Engineer: The target is the C-terminal helicase domain of human DDX59, a probable ATP-dependent RNA helicase, and the binder is a nanobody.

Target sequence: NVRQIILWVEDPAKKKKLFEILNDKKLFKPPVLVFVDCKLGADLLSEAVQKITGLKSISIHSEKSQIERKNILKGLLEGDYEVVVSTGVLGRGLDLISVRLVVNFDMPSSMDEYVHQIGRVGRLGQNGTAITFINNNSKRLFWDIAKRVKPTGSILPPQLLNSP

Starting nanobody: EVQLLESGGGEVQPGGSLRLSCAASGFILYFNPMSWYRQAPGKQREWVSTIIRYFDPYYAESVKGRFTISRDNAKNTLYLQMSSLRAEDTAVYYCATDLSGESTGLRPEEEPYWGQGTLVTVKP

The predicted pose of the binder on its target:
């Protein structure tokens, strides 16, 4: 039920690629959840999304209270925010929500986290898309990613497939 | 173990230059936001500059145009190039990082890692 797209994106190109996805009428379907690997990155990226795309965007991370996190997630589902940028820490608190698009801006450090993050999409029989940016920083996970994604029929980047 | 070790401080005349280094171990510097702070005698610690891998570096208004933050990923080392130094720049300079992305219950997000500092003195 989750279309898993893996894109090869070098770190300096990640922001531009995200903005392209958010402006793509075929891919952008709010609500959108974007995962990053650090708190400051979440704050800065949500600000950049709002500034560059005009979309209503906010961040979630561990320095926000539990009540604040719940209110932001409620707002995402009710349309008060179109994009939420979150660290992986808060991904485990999202078990009850379902979004149309997940973007793993940073590949998580484990496959368990990857599965949890993409599981925010397409729950309760709904179709959804998970897009993950990958490069050599995540080389130790390439085999596991290929094993999980290849049976879905999605085209994997040649740089991932050609890695030993 | 996570460690940050600053070096390169010293005495300098007004208008002079210094380059500070912060050697990091126990984590990969590139993947984490890295910051410089400074603390003048009798004052609170103040933010100076931050580098994060996807964004242009940030600077406090008081140092903008005079200080440059950079890093060498192969050496796992952060730098602060200081130029046009003024008496007001006299302080102990610290590098710091926030590893809370690893912290699903492992580290309080209010306790970033700090080095021990390096003293910069700009003579009158």
């Amino acid at each position: 039920n989750v279309r898993q797209i893996i894109l090869w994106v070098e770190d300096p190109a990640k922001k531009k690629k995200l903005f392209e996805i958010l402006n793509d009428k075929k891919l952008f379907k709010p609500p959108v959840l974007v995962f990053v690997d650090c708190k400051l990155g979440a704050d800065l990226l949500s600000e950049a999304v709002q500034k560059i795309t005009g979309l209503k965007s906010i961040s979630i991370h561990s320095e926000k209270s539990q009540i604040e996190r719940k209110n932001i997630l409620k707002g995402l589902l009710e349309g008060d925010y179109e994009v939420v940028v979150s660290t992986g820490v808060l991904g485990r608190g999202l078990d009850l929500i379902s979004v149309r698009l997940v973007v793993n801006f940073d590949m998580p450090s484990s496959m368990d986290e990857y599965v949890h993050q993409i599981g925010r999409v397409g729950r309760l029989g709904q179709n959804g898309t998970a897009i993950t940016f990958i490069n050599n920083n995540s080389k130790r996970l390439f085999w596991d990613i290929a094993k999980r994604v290849k049976p879905t029929g999605s085209i994997l980047p040649p740089q991932l497939l050609n890695s030993p | 173990e996570v460690q940050l070790l600053e070096s390169g401080g010293g005495e300098v005349q007004p208008g002079g230059s210094l380059r500070l280094s912060c050697a990091a171990s126990g984590f990969i510097l590139y993947f984490n936001p890295m910051s410089w702070y400074r603390q003048a005698p009798g004052k609170q610690r103040e933010w100076v500059s931050t580098i994060i891998r996807y964004f242009d570096p940030y600077y406090a208004e008081s140092v903008k145009g005079r200080f440059t933050i950079s890093r060498d990923n192969a050496k796992n080392t952060l730098y602060l190039q200081m130029s046009s130094l003024r008496a007001e720049d006299t302080a102990v300079y610290y590098c710091a990082t926030d590893l809370s992305g690893e912290s699903t219950g492992l580290r309080p997000e209010e306790e970033p890692y700090w080095g021990q500092g390096t003293l910069v003195t700009v003579k009158p």

What is the site like?

Analyst: It combines helices and loops, with hydrophobic target residues L40, L44, L45 and F105 among charged ones such as D11, K14, K15, D37, K39, E63 and D106. All structures and binding changes here come from a model assessing predicted interfaces, not from measurement. Numbering is sequential along each chain, with no antibody scheme.

Engineer: Round 1 applies T50→M, R53→E and E109→H to the starting nanobody, our baseline. What happens?

Analyst: The mutations are predicted to impair binding. Neither the baseline nor this variant has a reliable placement on the target, so contacts cannot say why.

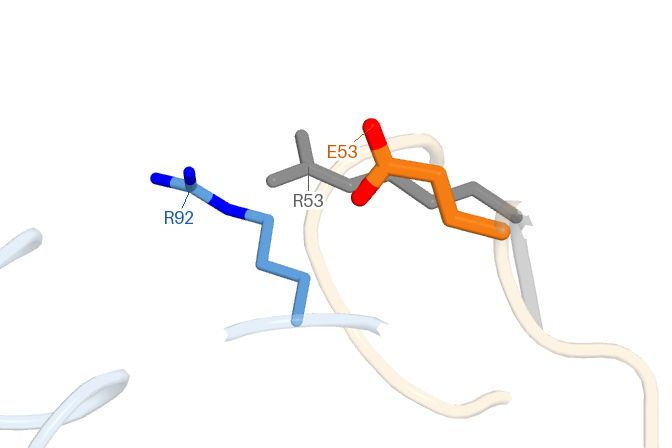
R53→E near target R92, with the old binder overlaid on the new pose, the old side chain gray, the new one orange and the target blue. These views use one predicted model apiece and draw its polar contacts as dashes; the text counts only contacts that most of the models share.

Engineer: Round 2 tries Y54→K and F55→A in CDR2, with E109→H in CDR3.

Analyst: Predicted affinity is lower. CDR2 gives up neighboring aromatic rings, and the binder's position stays uncertain.

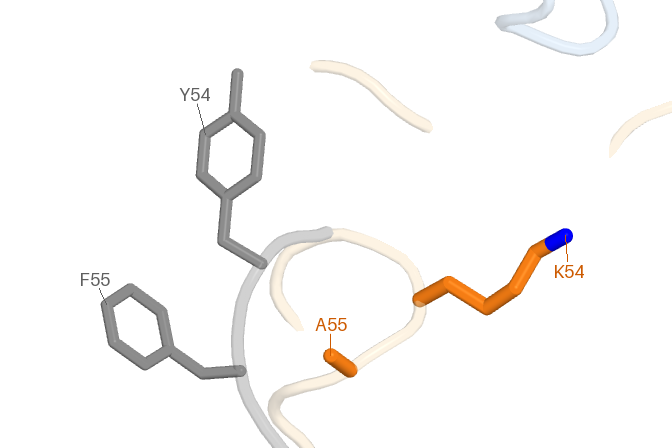
Y54→K and F55→A in overlay, with no target residue close enough to draw.

Engineer: What about Y54→H, F55→E and S100→I in round 3?

Analyst: That scores below the baseline. The same CDR2 pair turns more polar while CDR3 gains a hydrophobic side chain, but no dependable interface emerges.

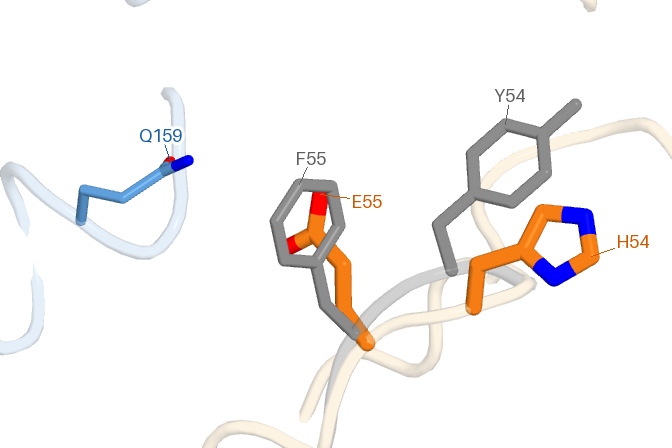
Y54→H and F55→E in overlay, beside target Q159.

Engineer: Round 4 combines I52→W, Y54→D and E109→L.

Analyst: This variant is less likely to bind, by the model. CDR2 takes on a bulky ring and an acid, with no trustworthy contacts to interpret.

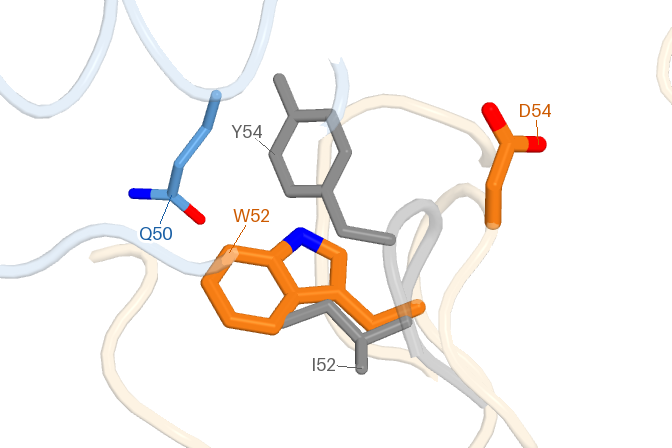
Y54→D and I52→W in overlay, near target Q50.

Engineer: And I52→F, G101→V and E109→W in round 5?

Analyst: They are predicted to diminish binding. Each adds hydrophobic bulk, yet the nanobody still finds no convincing orientation.

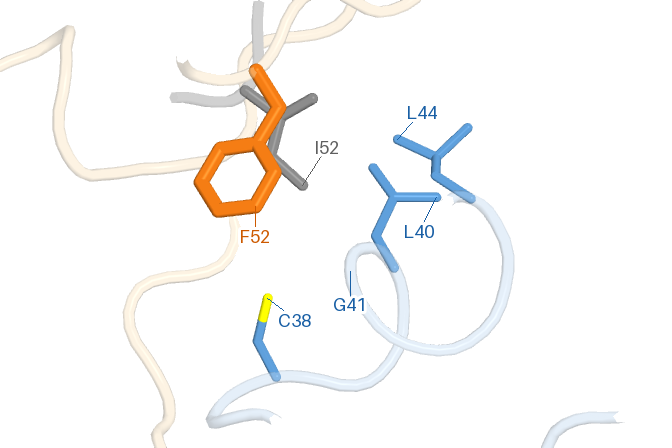
I52→F among target C38, L40, G41 and L44.

Engineer: Round 6 has a mutation in each CDR: P33→F, Y58→F and S103→I.

Analyst: Predicted affinity is again lower. These greasier loops also leave the placement unresolved, so the cause is unclear.

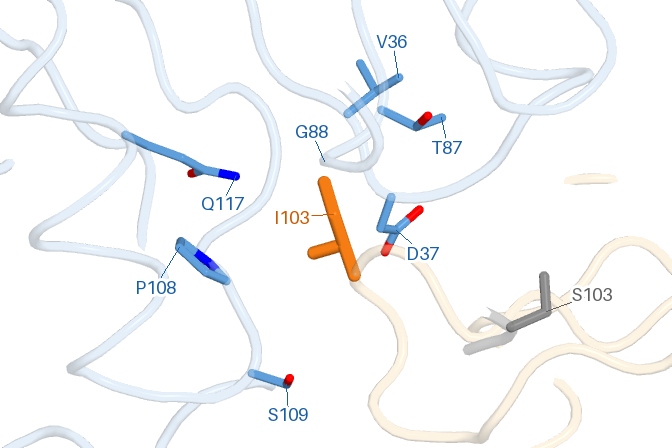
S103→I in overlay, with target residues including V36, D37, T87 and G88.

Engineer: How do Y30→K, Y54→H and T104→Y fare in round 7?

Analyst: They score below the starting design, which remains the baseline. The contacts are too uncertain to explain it.

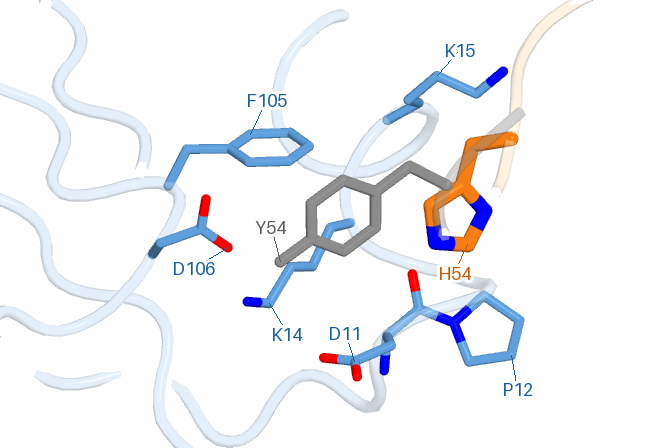
Y54→H near target D11, K14, K15, F105 and D106.

Engineer: Round 8 brings N32→H, R53→K and S103→A.

Analyst: This set is predicted to boost binding and becomes the baseline. The nanobody now has a well-defined position. Its K53 in CDR2 forms a salt bridge with target D37, its A103 grazes target K39 and L40, and its H32 makes no consistent contact. The salt bridge may help, but arginine is positive too, so charge alone is no explanation, and the credit belongs to the set.

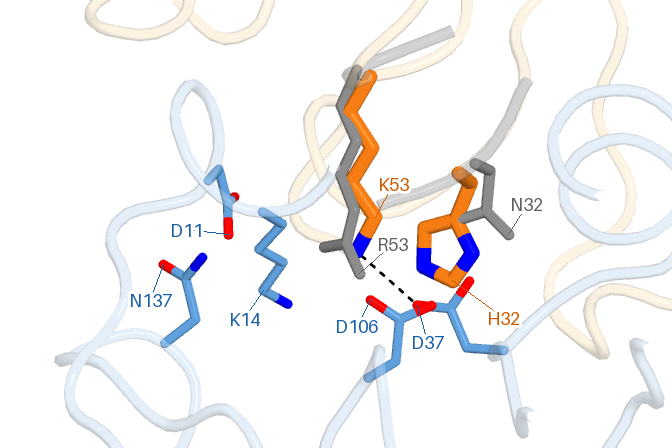
R53→K and N32→H with target D11, K14, D37, D106 and N137.

Engineer: From there, round 9 makes K53→N, Y54→Q and G101→W.

Analyst: Predicted affinity is far lower, and the defined placement is lost. Asparagine cannot keep the salt bridge to target D37. In the baseline, binder Y54 nestles against target D11, K14, F105 and D106, hydrogen bonds to K14 and D106, and has a backbone hydrogen bond with K15. Binder G101 bonds backbone to backbone with target K39, where tryptophan may not fit. Any of these changes could be responsible.

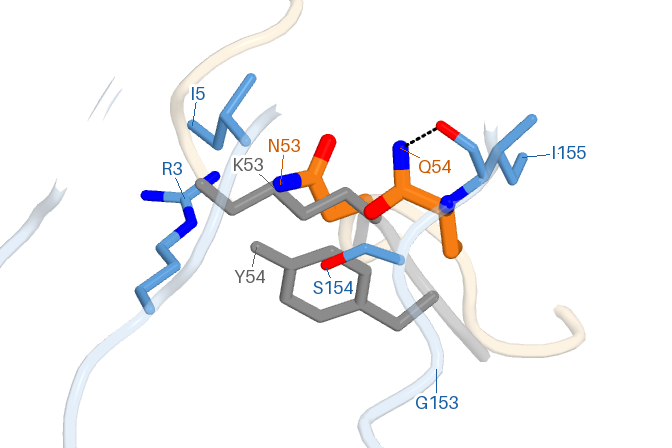
Y54→Q and K53→N in overlay, near target R3, I5, G153, S154 and I155.

Engineer: What do F31→D, P33→V and D56→P do in round 10?

Analyst: They are predicted to impair binding severely, leaving no reliable interface. In the baseline's CDR1, F31 rests against target N137 and P33 against target C38, while binder D56 has no regular partner. Putting an acid in place of F31's ring near the target's aspartates may be costly, though that mutation is not isolated.

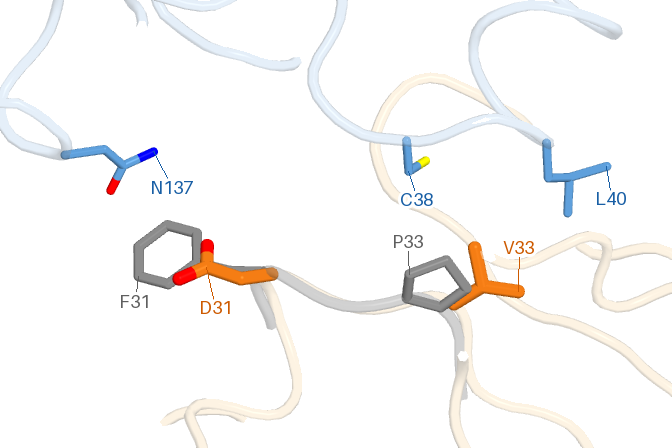
P33→V and F31→D with target C38, L40 and N137.

Engineer: Round 11 pairs P33→V with Y58→L.

Analyst: The pair scores above the baseline and is carried forward. Binder Y58 lay against target L44, whereas L58 meets target L40, a plausible hydrophobic match. Binder V33 only brushes target C38 and L40, and binder E102 gains contact with target V89. Either mutation could drive the gain. Since valine is tolerated here, round 10's drop probably involves its companions.

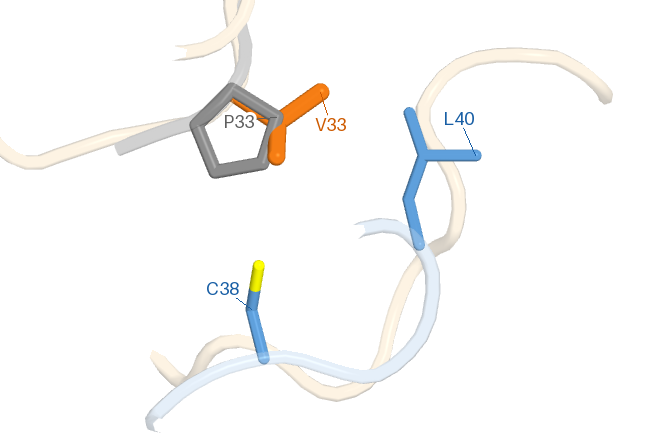
P33→V beside target C38 and L40.

Engineer: Round 12 makes R107→K and E110→D in CDR3.

Analyst: Predicted affinity is essentially unchanged, so the baseline stays. The salt bridges from binder R107 to target E63 and from binder E110 to target K39 disappear, and D110 still sits near the like charge of E63. Binder T104 gains hydrogen bonds to E63. Those may compensate, or the bridges may contribute little.

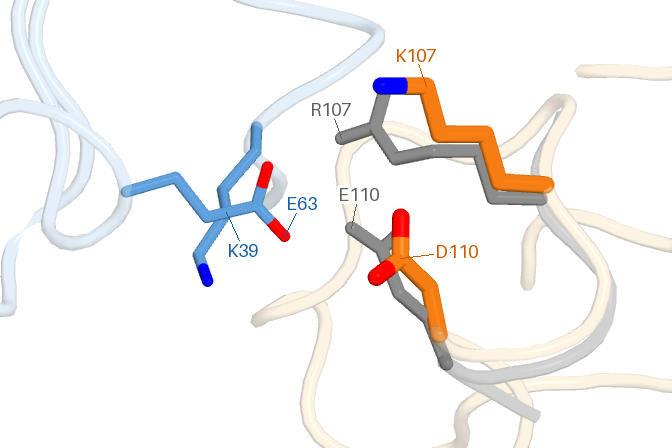
E110→D and R107→K with target K39 and E63.

Engineer: What follows from Y54→W and A103→E in round 13?

Analyst: The design is much less likely to bind, by the model, and its orientation becomes uncertain. Tryptophan is larger than tyrosine and lacks its hydroxyl, so it may not reproduce the fit against target K14 and D106. Binder A103 only skimmed target K39, but a longer, charged side chain there could also contribute.

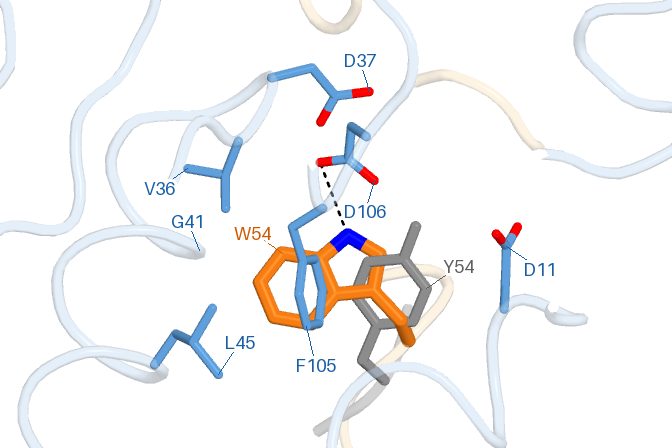
Y54→W with target residues including D11, D37, L45, F105 and D106.

Engineer: Round 14 tries I28→T, R107→K and P108→A.

Analyst: Predicted affinity is slightly higher, and this becomes the baseline. Binder positions 28 and 108 have no persistent target contact before or after. K107 keeps the salt bridge to target E63 this time, while binder E102 loses touch with target V89. The contacts do not explain the small gain.

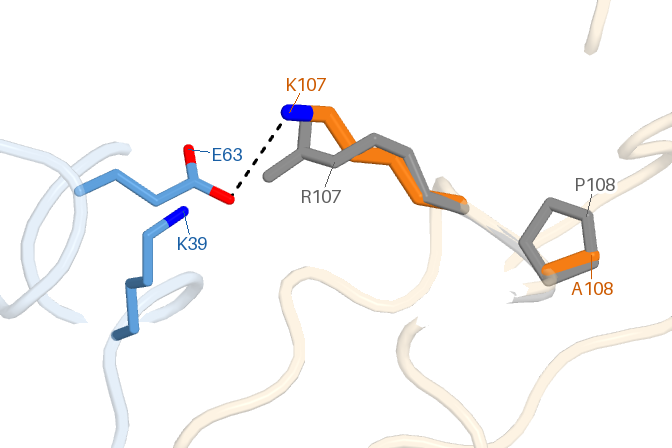
R107→K and P108→A near target K39 and E63.

Engineer: And V33→A with Y54→F in round 15?

Analyst: That scores far below the baseline, with no settled placement. Phenylalanine keeps the ring but drops the hydroxyl, which suggests that Y54's hydrogen bonds to target K14 and D106 matter. However, alanine also trims binder V33, which was resting against target L40, so the hydroxyl is not the only suspect.

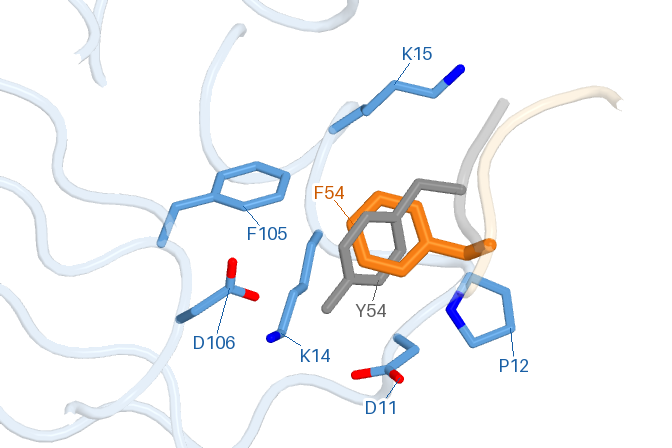
Y54→F among target D11, K14, K15, F105 and D106.

Engineer: Round 16 combines Y30→K, V33→L and K107→Y.

Analyst: These are predicted to diminish binding sharply, and the interface is no longer well defined. Binder Y30 lay against target D11 and hydrogen bonded to it, V33 met target L40, and K107 paired with target E63. Lysine could attract D11 but may not replace a ring's fit, leucine may crowd L40, and tyrosine cannot form a salt bridge. Their effects cannot be separated.

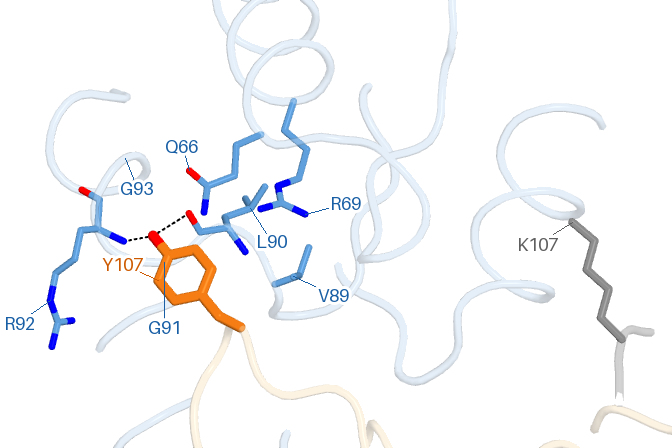
K107→Y in overlay, with target residues including Q66, R69, V89 and R92.

Engineer: How about F31→N and A108→P in round 17?

Analyst: They score about level with the baseline and are not kept. Binder N31 only grazes target D37 and N137, where F31 sat firmly against N137, and position 108 still lacks a steady partner. Binder V33 gains contact with target C38, and binder E102 with target V89. The ring at 31 therefore seems dispensable here, with a neutral amide perhaps easier to accommodate than round 10's acid.

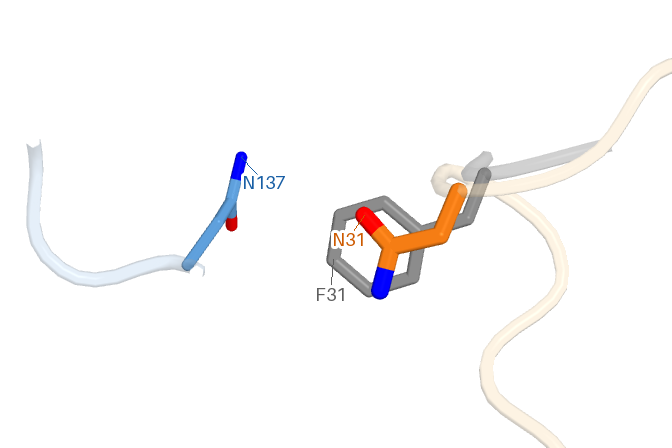
F31→N beside target N137.

Engineer: Round 18 makes D56→P, S100→K and P112→D.

Analyst: The set is predicted to improve binding and is kept. None of the new residues touches the target consistently. Binder S100's light contact with target D37 goes, as does a hydrogen bond from binder E102 to target S62. The contacts do not account for the gain, though loop shape or longer-range electrostatics might.

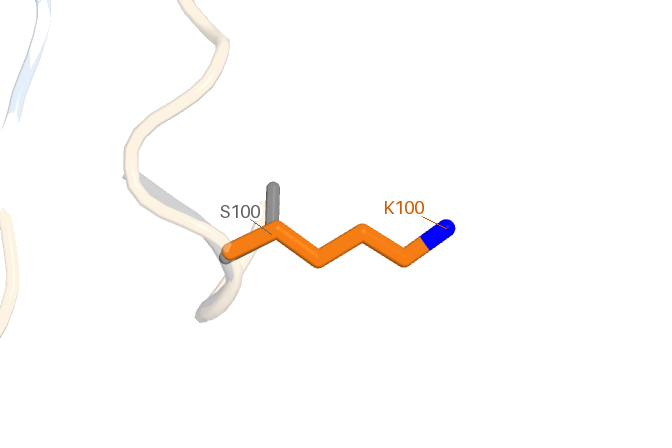
S100→K, with no target residue near enough to draw.

Engineer: Which design is best overall?

Analyst: The round 18 design, whose predicted affinity is far higher than the start's and whose interface is modelled with confidence. It carries I28→T, N32→H, P33→V, R53→K, D56→P, Y58→L, S100→K, S103→A, R107→K, P108→A and P112→D.

Final nanobody: EVQLLESGGGEVQPGGSLRLSCAASGFTLYFHVMSWYRQAPGKQREWVSTIIKYFPPLYAESVKGRFTISRDNAKNTLYLQMSSLRAEDTAVYYCATDLKGEATGLKAEEEDYWGQGTLVTVKP

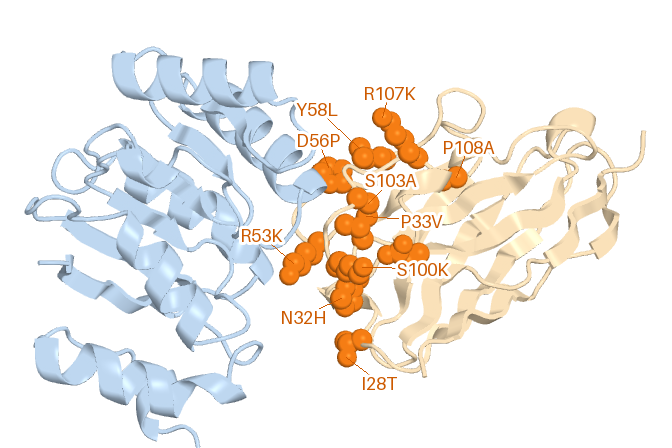
The whole final complex, with the target pale blue, the binder pale orange and side chains that differ from the start as orange spheres.

Engineer: So what does this target want from a binder?

Analyst: The predictions favor an interface centered on CDR2. Tyrosine at binder 54 offers a ring against target D11, K14, F105 and D106, plus hydrogen bonding to K14 and D106. Lysine at 53 pairs with target D37. Hydrophobic side chains cover the target's leucines: binder I52 meets L40 and L44, F55 meets L44 and L45 as well as K15, and L58 meets L40.

Around that core, binder Y30 supplies a ring and a hydrogen bond to target D11, while binder G101 and E102 hold target K39 through backbone hydrogen bonds. Binder F31 contacts target N137 but appears more replaceable, as do the salt bridges seen from binder 107 and 110.

The predictions argue against replacing binder Y54, even with another aromatic, removing the positive charge at 53, enlarging G101, or placing lysine at 30 or aspartate at 31. Each warning is an inference from combined mutations. The favored designs keep Y30, Y54, F55 and G101 intact and adjust the loops around them.